Tuning a minibinder against a plant PCI domain protein

The target is a PCI domain-containing protein from flowering plants (Mesangiospermae), and the sequence here may be just one domain of it. The binder is a 69-residue miniprotein with three helices.

Target: MTDIDPSVYASYHWFSSQYHKSRQEFAEFYKSALLYLAYMSVESLSDTFKLDFAFDLSLSALLGDNIYNFGELLAHPIIKSLLETKVEWLYDILQAFNSGDLVCYPELCLTHRAALSAQPALVENEKKLLEKINILCLMEIIFRIPSEDRTIPLNIIAERIKLTIKGVENHLIKSLSVNSCYP

Starting binder: ESLAELLAKMIKEANLSPEDRGAQRQKYASELAKILKSIFKELNEALKDASAEEKQEAFAKLVEEAIKQ

Predicted starting complex, target first:
Amino acid sequence: MTDIDPSVYASYHWFSSQYHKSRQEFAEFYKSALLYLAYMSVESLSDTFKLDFAFDLSLSALLGDNIYNFGELLAHPIIKSLLETKVEWLYDILQAFNSGDLVCYPELCLTHRAALSAQPALVENEKKLLEKINILCLMEIIFRIPSEDRTIPLNIIAERIKLTIKGVENHLIKSLSVNSCYP
Amino acid sequence: ESLAELLAKMIKEANLSPEDRGAQRQKYASELAKILKSIFKELNEALKDASAEEKQEAFAKLVEEAIKQ
């Protein structure tokens, strides 16, 4: 253990997270919030707090610059607080981002249109979200190439990148539903 | 680092290092995003009078050229 009481670290990270939340600094909130939780027992937190914090954590992961590891978040016990609630759609979006699922994400947006429209941060950052999931989809395509087949179809990668740009600039969900990710 | 170099590195490591999947994905997604944003920024500056559709076509051609090495 360090020379400093763990509760001092928890308090520091809590205040840091709330500072970043108030400034809408999503990536910084996400990092501070996870550090806070590392010093806490999730079981000691109230159900209301866990739900609210899981919601904020999820939004900050989606909207935070340079955050692409959603598996770490989905493995955290606090994220299960979203399940069987009105905000379960957010858990489903995290799963779509974790797998780079360019088919599932637009379907979730259509199905839960009212709930997403009620969140200004998501509405205002639609381009950022599309950009991020397209990058995650490209990652999944590359990582799924069998070791014996080292020749990536570079034209497929180039076409996916073009659809990524088109999706960001023109919001063409129909174009993103074509099966270019899964040739 | 060029886009072609990054892609080659990703393919090699995807086949050789299975255990650090989250950190590996974070690293490569971050690097890929930086390269694509840099290309797009340069294109926007060079073609700032062009339509969005014209910029998309030019960007796609730049990416294809960058991959071809």

The site is mostly helical. It includes the target's hydrophobic Ile135, Leu138, Met139, Ile142, Phe143, Ile161 and Ile165, the acidic Glu131 and Glu140, and a loop from Asn66 to Asn69. All structures and binding outcomes here are computed, with no experiment behind them.

Each round mutates the working design, the best binder so far, and only an improvement is carried forward. Mutations always refer to the binder, and the residues they contact belong to the target.

Round 1 tries M10Q/E64L, and predicted binding worsens. The variant has no reliable pose. Met10, on helix 1, lay against the target's Met139 and Ile142, while Glu64, on helix 3, only grazed Ala158. A polar amide on that greasy patch is a plausible cause.

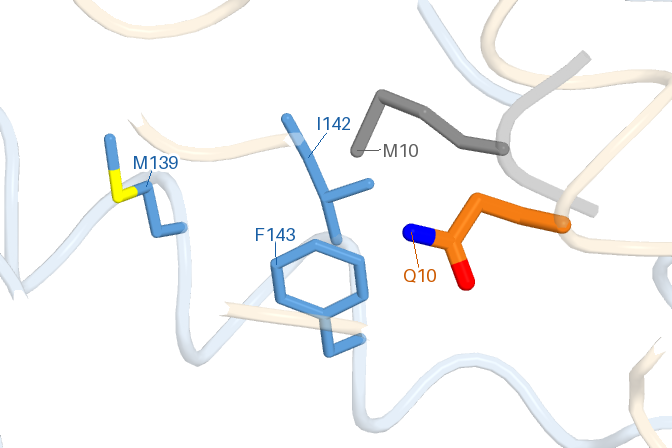
M10Q beside target Met139, Ile142 and Phe143, with the old side chain gray, the new one orange and target residues blue. These views use one predicted model apiece and draw its polar contacts as dashes; some don't hold up in repeat predictions, and the text doesn't count them.

With Q26A/K37M in round 2, predicted binding deteriorates, and the placement is again uncertain. On helix 2, Gln26 hydrogen-bonded to the backbone of target Asn66, Tyr68 and Asn69, and Lys37 formed a salt bridge with Glu131. Neither replacement side chain can make those bonds.

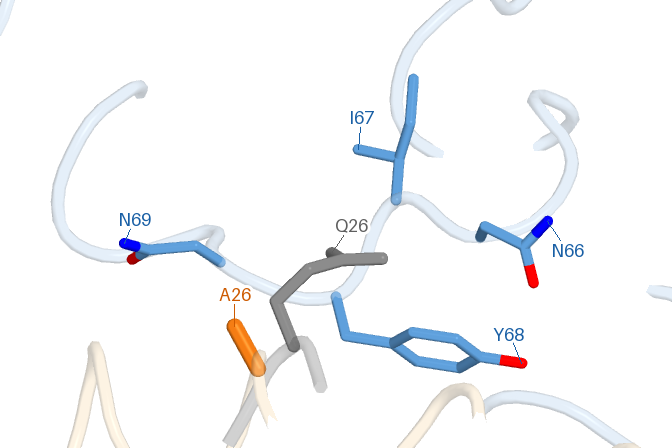
Q26A beside the target loop from Asn66 to Asn69.

In round 3, Y28W/Q56S makes the modelled interaction neither stronger nor weaker. Trp28 rests on target Met139 as tyrosine did. On helix 3, Ser56 gives up glutamine's contact with Lys166 and hydrogen bond to Asn170 and touches Glu169 instead, which suggests that bond is dispensable.

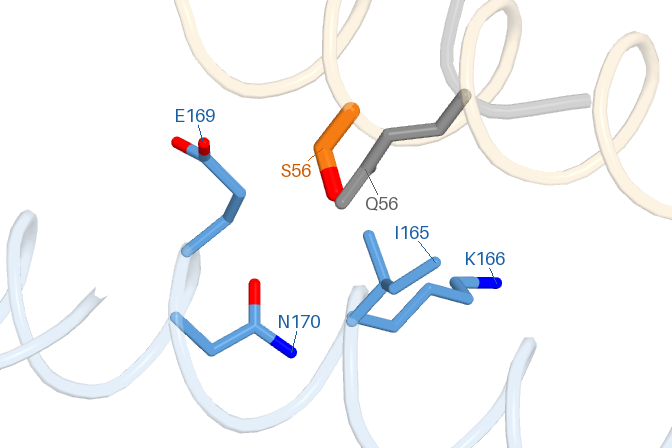
Q56S near target Lys166, Glu169 and Asn170.

Round 4, R25Q/I67F, leaves predicted engagement comparable to the working design. Gln25 trades arginine's salt bridge to target Glu140 for contacts with Leu136 and Met139. The pose shifts and the binder's Arg21 takes over the bridge, perhaps compensating. Phe67 keeps target Leu154 and adds Ile157.

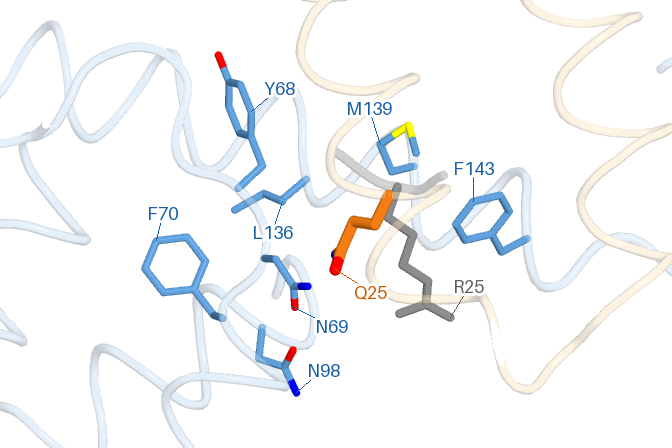
R25Q near target Leu136, Met139 and Phe143.

Round 5 brings A33L/Q56M, and predicted binding improves greatly. Ala33, on helix 2, hardly reached the target, whereas leucine packs against Glu131 and Ile135. Met56 leaves Lys166 and Asn170 for Ile165 and Glu169. The pose shifts, also bringing binder Leu32 onto Ile135 and Met10 onto Phe143. Both new side chains probably help by burying hydrophobic surface, though their shares cannot be separated. This becomes the working design.

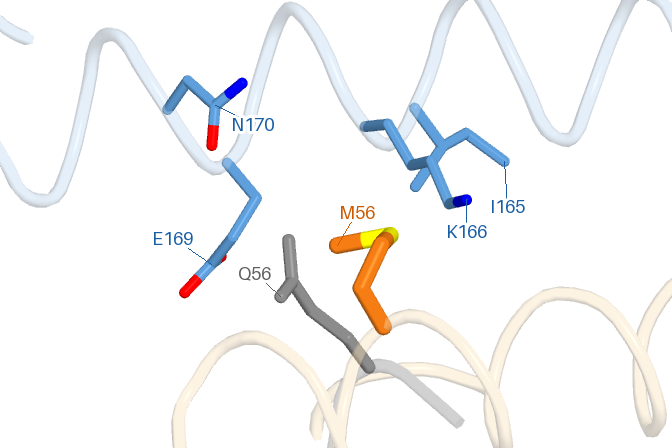
Q56M near target Ile165, Lys166, Glu169 and Asn170.

With N15Y/R25M in round 6, predicted binding holds steady. Tyr15 sits on target Ser147 as asparagine did. Met25 loses arginine's hydrogen bond to the Asn98 backbone and its Glu140 salt bridge, but lies along Met139, Glu140 and Phe143. Once more, binder Arg21 picks up the bridge.

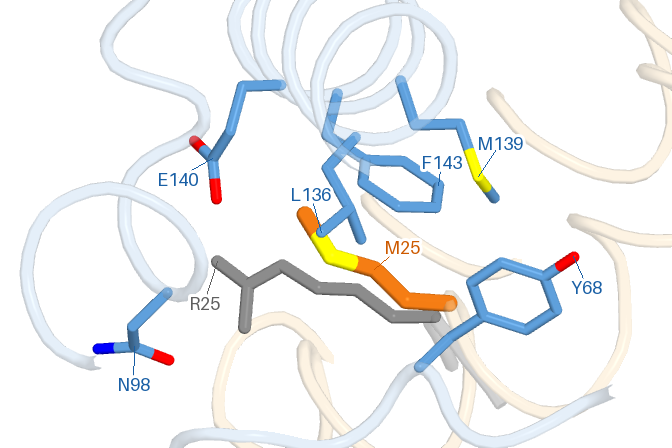
R25M among target Asn98, Met139, Glu140 and Phe143.

In round 7, L7F/L32I/K37D/E64N makes the modelled interaction far weaker. Phe7 keeps target Ile142, Ile32 swaps Leu138 for Met139, and Asn64 only brushes the surface. Asp37 loses the salt bridge to Glu131 and could repel that acid, making it one likely culprit.

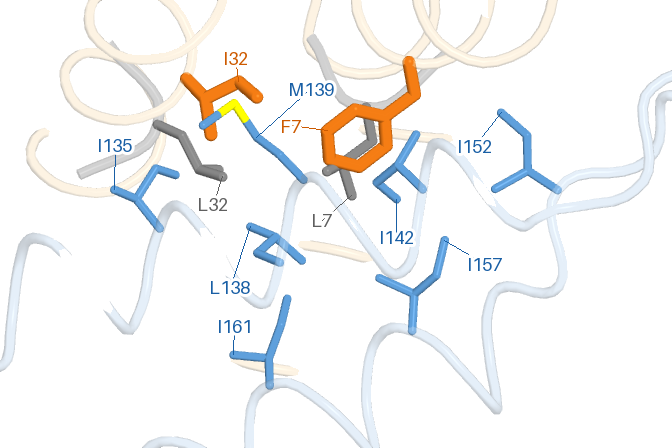
L32I and L7F near target Ile135, Leu138, Met139 and Ile142.

Round 8, V63I/I67E, reduces predicted engagement. On helix 3, Ile63 moves from target Ile161 to Leu154 and Ala158. Glu67 gains a hydrogen bond to the Asn155 backbone but loses Ile157 and Ala158. A carboxylate seems a poor fit for this nonpolar patch, where phenylalanine was tolerated.

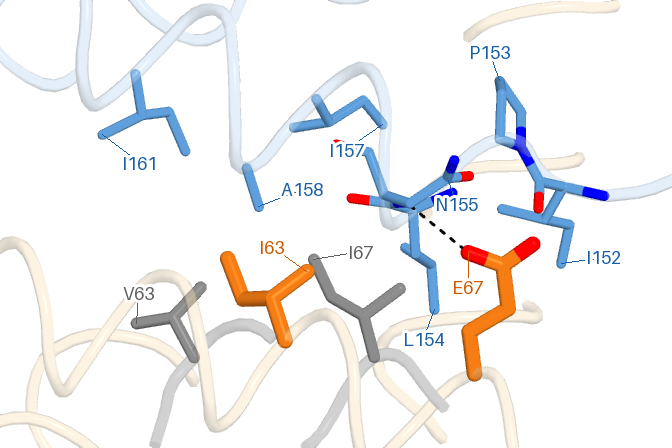
I67E and V63I near target Leu154, Asn155, Ile157, Ala158 and Ile161.

Round 9 tries R25W/L32F, and predicted binding worsens sharply, with no dependable pose. Arg25 reached among target Tyr68, Asn98, Leu136, Glu140 and Phe143, and Leu32 sat on Ile135 and Leu138. Rigid aromatic rings may be too bulky for either spot.

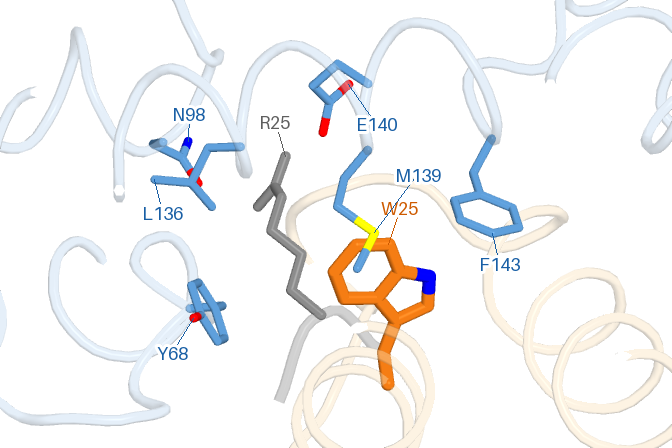
R25W among target Tyr68, Asn98, Leu136, Glu140 and Phe143.

With L32I/L36Q in round 10, predicted binding deteriorates badly. Ile32 retains target Ile135 and Leu138 and adds Met139, while Gln36 skims the surface much as leucine did. The binder adopts a different pose, but these contacts alone do not explain the drop.

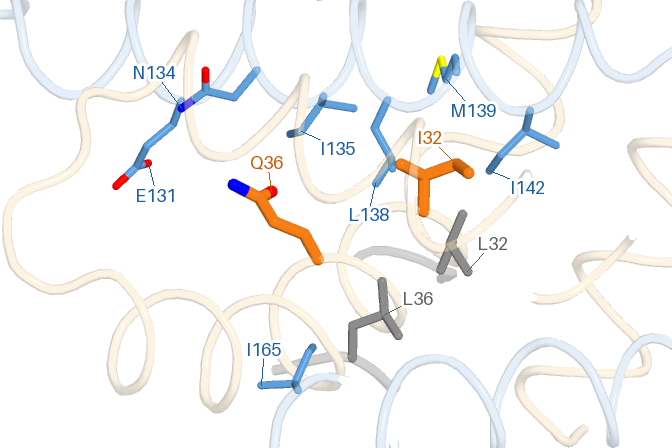
L32I and L36Q near target Asn134, Ile135, Leu138 and Met139.

In round 11, L32K/A52L makes the modelled interaction much weaker, and the pose is unreliable. Ala52, on helix 3, was only marginally in touch with target Glu169 and Ile173. Lys32 is the likelier problem, since it would put a charge against Ile135 and Leu138.

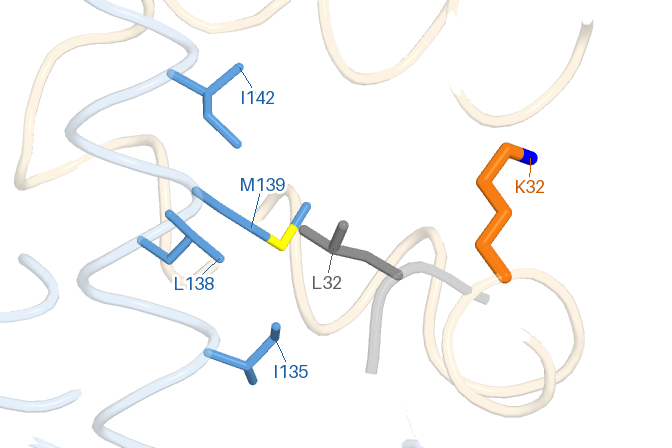
L32K, laid onto the earlier design's pose, near target Ile135 and Leu138.

Round 12, L36E/A52Y/F59L/E64R, greatly reduces predicted engagement. Glu36 makes no stable contact, and Leu59 only grazes target Ile165, where phenylalanine packed. In a shifted pose, Tyr52 meets Glu131 and Arg64 meets Ser180. The binder's Lys37 salt bridge and Met56 contact with Ile165 vanish, suggesting that the new contacts cannot replace the old.

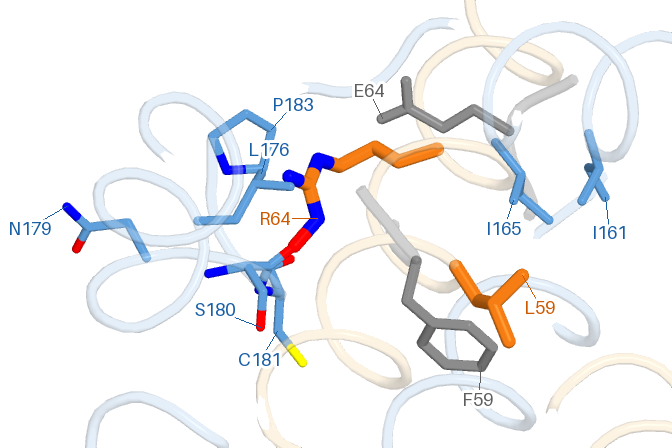
E64R and F59L, with the old binder laid onto the new pose, near target Ile161, Ile165 and Ser180.

Round 13 brings L7F/M10L/L33H/A60Q, and predicted binding worsens steeply. His33 hydrogen-bonds to target Tyr68 and keeps Ile135, while Gln60 moves from Lys162 to Ile141 as the pose shifts. Phe7 and Leu10 both lose their hold on the patch around Ile142, which may be the larger cost.

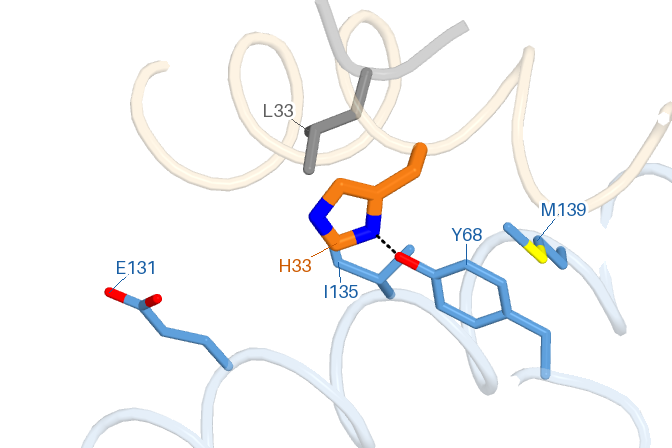
L33H near target Tyr68, Glu131 and Ile135.

With A29N/S30A/L32A/K37F in round 14, predicted binding deteriorates severely, and no pose is trustworthy. These helix 2 mutations crowd a small residue that lay on target Tyr68 and Met139, remove the hydrogen bond to Asn66, shrink the side chain covering Ile135 and Leu138, and delete the Glu131 salt bridge. Any of them could contribute.

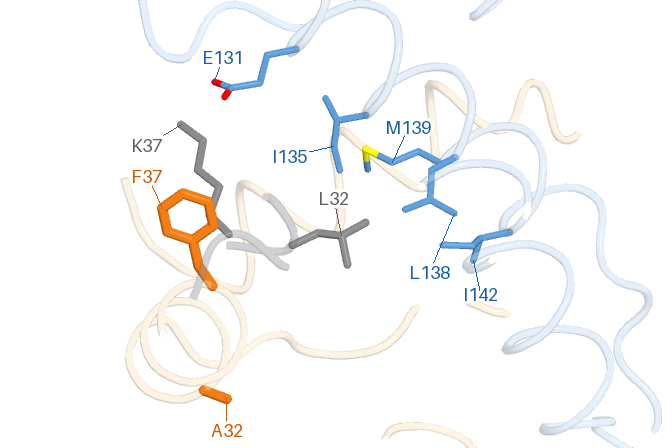
L32A and K37F, laid onto the earlier design's pose, near target Glu131, Ile135 and Leu138.

In round 15, L43A/E64K makes the modelled interaction stronger. Position 43 has no stable target contact before or after. Glu64 sat near the like-charged target Glu159, whereas lysine keeps Ala158 and hydrogen-bonds to Asn155. Removing repulsion is probably not the whole story, since variants with leucine, asparagine or arginine here lost ground, albeit alongside other mutations. Binder Leu36 and Phe40 also settle onto target Ile161 and Ile165. Both mutations enter the working design.

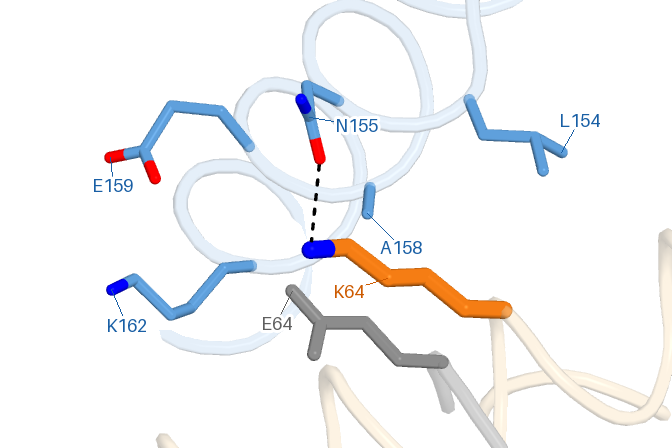
E64K near target Asn155, Ala158 and Glu159.

Round 16, N15S/R21Q/S30N/L33V, sharply reduces predicted engagement. Ser15 loses asparagine's hydrogen bond to the target's Ile145 backbone, and Gln21 retreats from Phe143. Asn30 touches Asn66 without serine's hydrogen bond, and Val33 trades Glu131 for Tyr68. The pose shifts, and several small losses may add up.

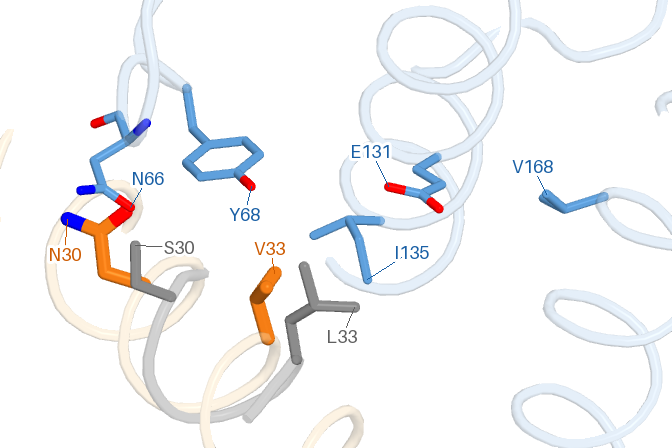
L33V and S30N near target Asn66, Tyr68, Glu131 and Ile135.

Round 17 tries L33R/L36W, and predicted binding worsens greatly. Arg33 forms a salt bridge with target Glu131 but abandons Ile135. Trp36 spreads from Ile161 onto Ile135, Leu138 and Ile165, while binder Ile11 and Asn15 lose contacts with the loop around Pro146. The added bulk may pry helix 1 away.

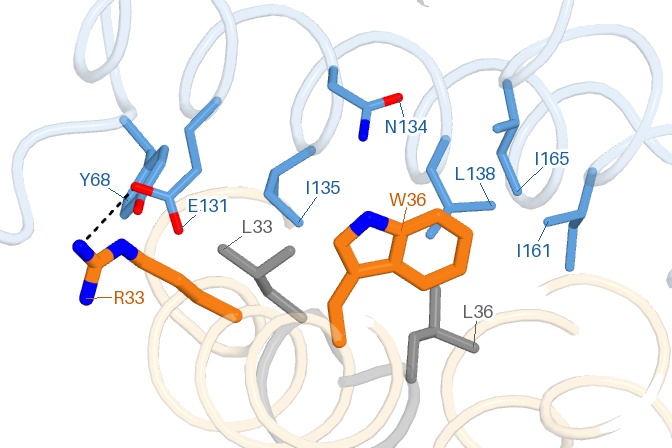
L36W and L33R near target Glu131, Ile135, Leu138, Ile161 and Ile165.

With R25K/A50G/E53D/A60G in round 18, predicted binding improves. Lys25 preserves arginine's bonds to the target's Asn98 backbone and Glu140, while exchanging Tyr68 for Met139. Gly50, in a loop, and Asp53 make no stable contact, and Gly60 only brushes Lys162. The contacts offer no clear explanation for the gain. All four mutations are kept.

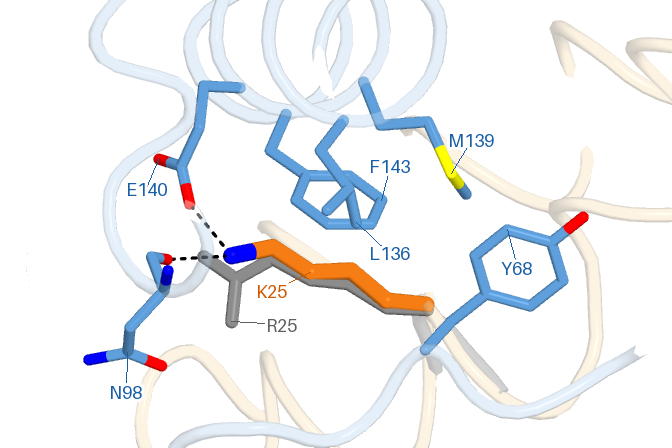
R25K among target Asn98, Leu136, Met139, Glu140 and Phe143.

That design is the best overall. It carries R25K/A33L/L43A/A50G/E53D/Q56M/A60G/E64K and has a confidently modelled interface, with predicted binding far better than at the start.

Final binder: ESLAELLAKMIKEANLSPEDRGAQKQKYASELLKILKSIFKEANEALKDGSADEKMEAFGKLVKEAIKQ

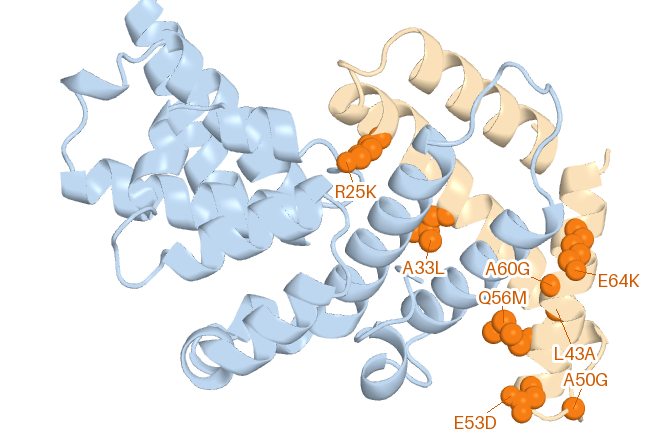
The final complex, with the target pale blue, the binder pale orange and side chains that differ from the start as orange spheres.

Because mutations came in groups, preferences at single positions are inferences. The predictions favor a broad hydrophobic face on the binder: Leu32 and Leu33 over target Ile135 and Leu138, Met10 over Met139, Ile142 and Phe143, and Leu36, Phe40, Met56, Phe59 and Val63 along Ile161 and Ile165. Binder position 67 suits a nonpolar side chain against target Leu154.

Around that face, they favor the binder's Gln26 and Ser30 for bonding to the target's Asn66 loop, Lys37 for Glu131 and Lys64 for Asn155. Binder position 25 accepts several long, flexible side chains, with lysine in the best design. They disfavor charges on the hydrophobic face, aromatic rings at binder positions 25, 32 and 36, and losing Lys37. Every variant that replaced Leu32, Leu33 or Leu36 was predicted to bind far worse, even when it gained new contacts.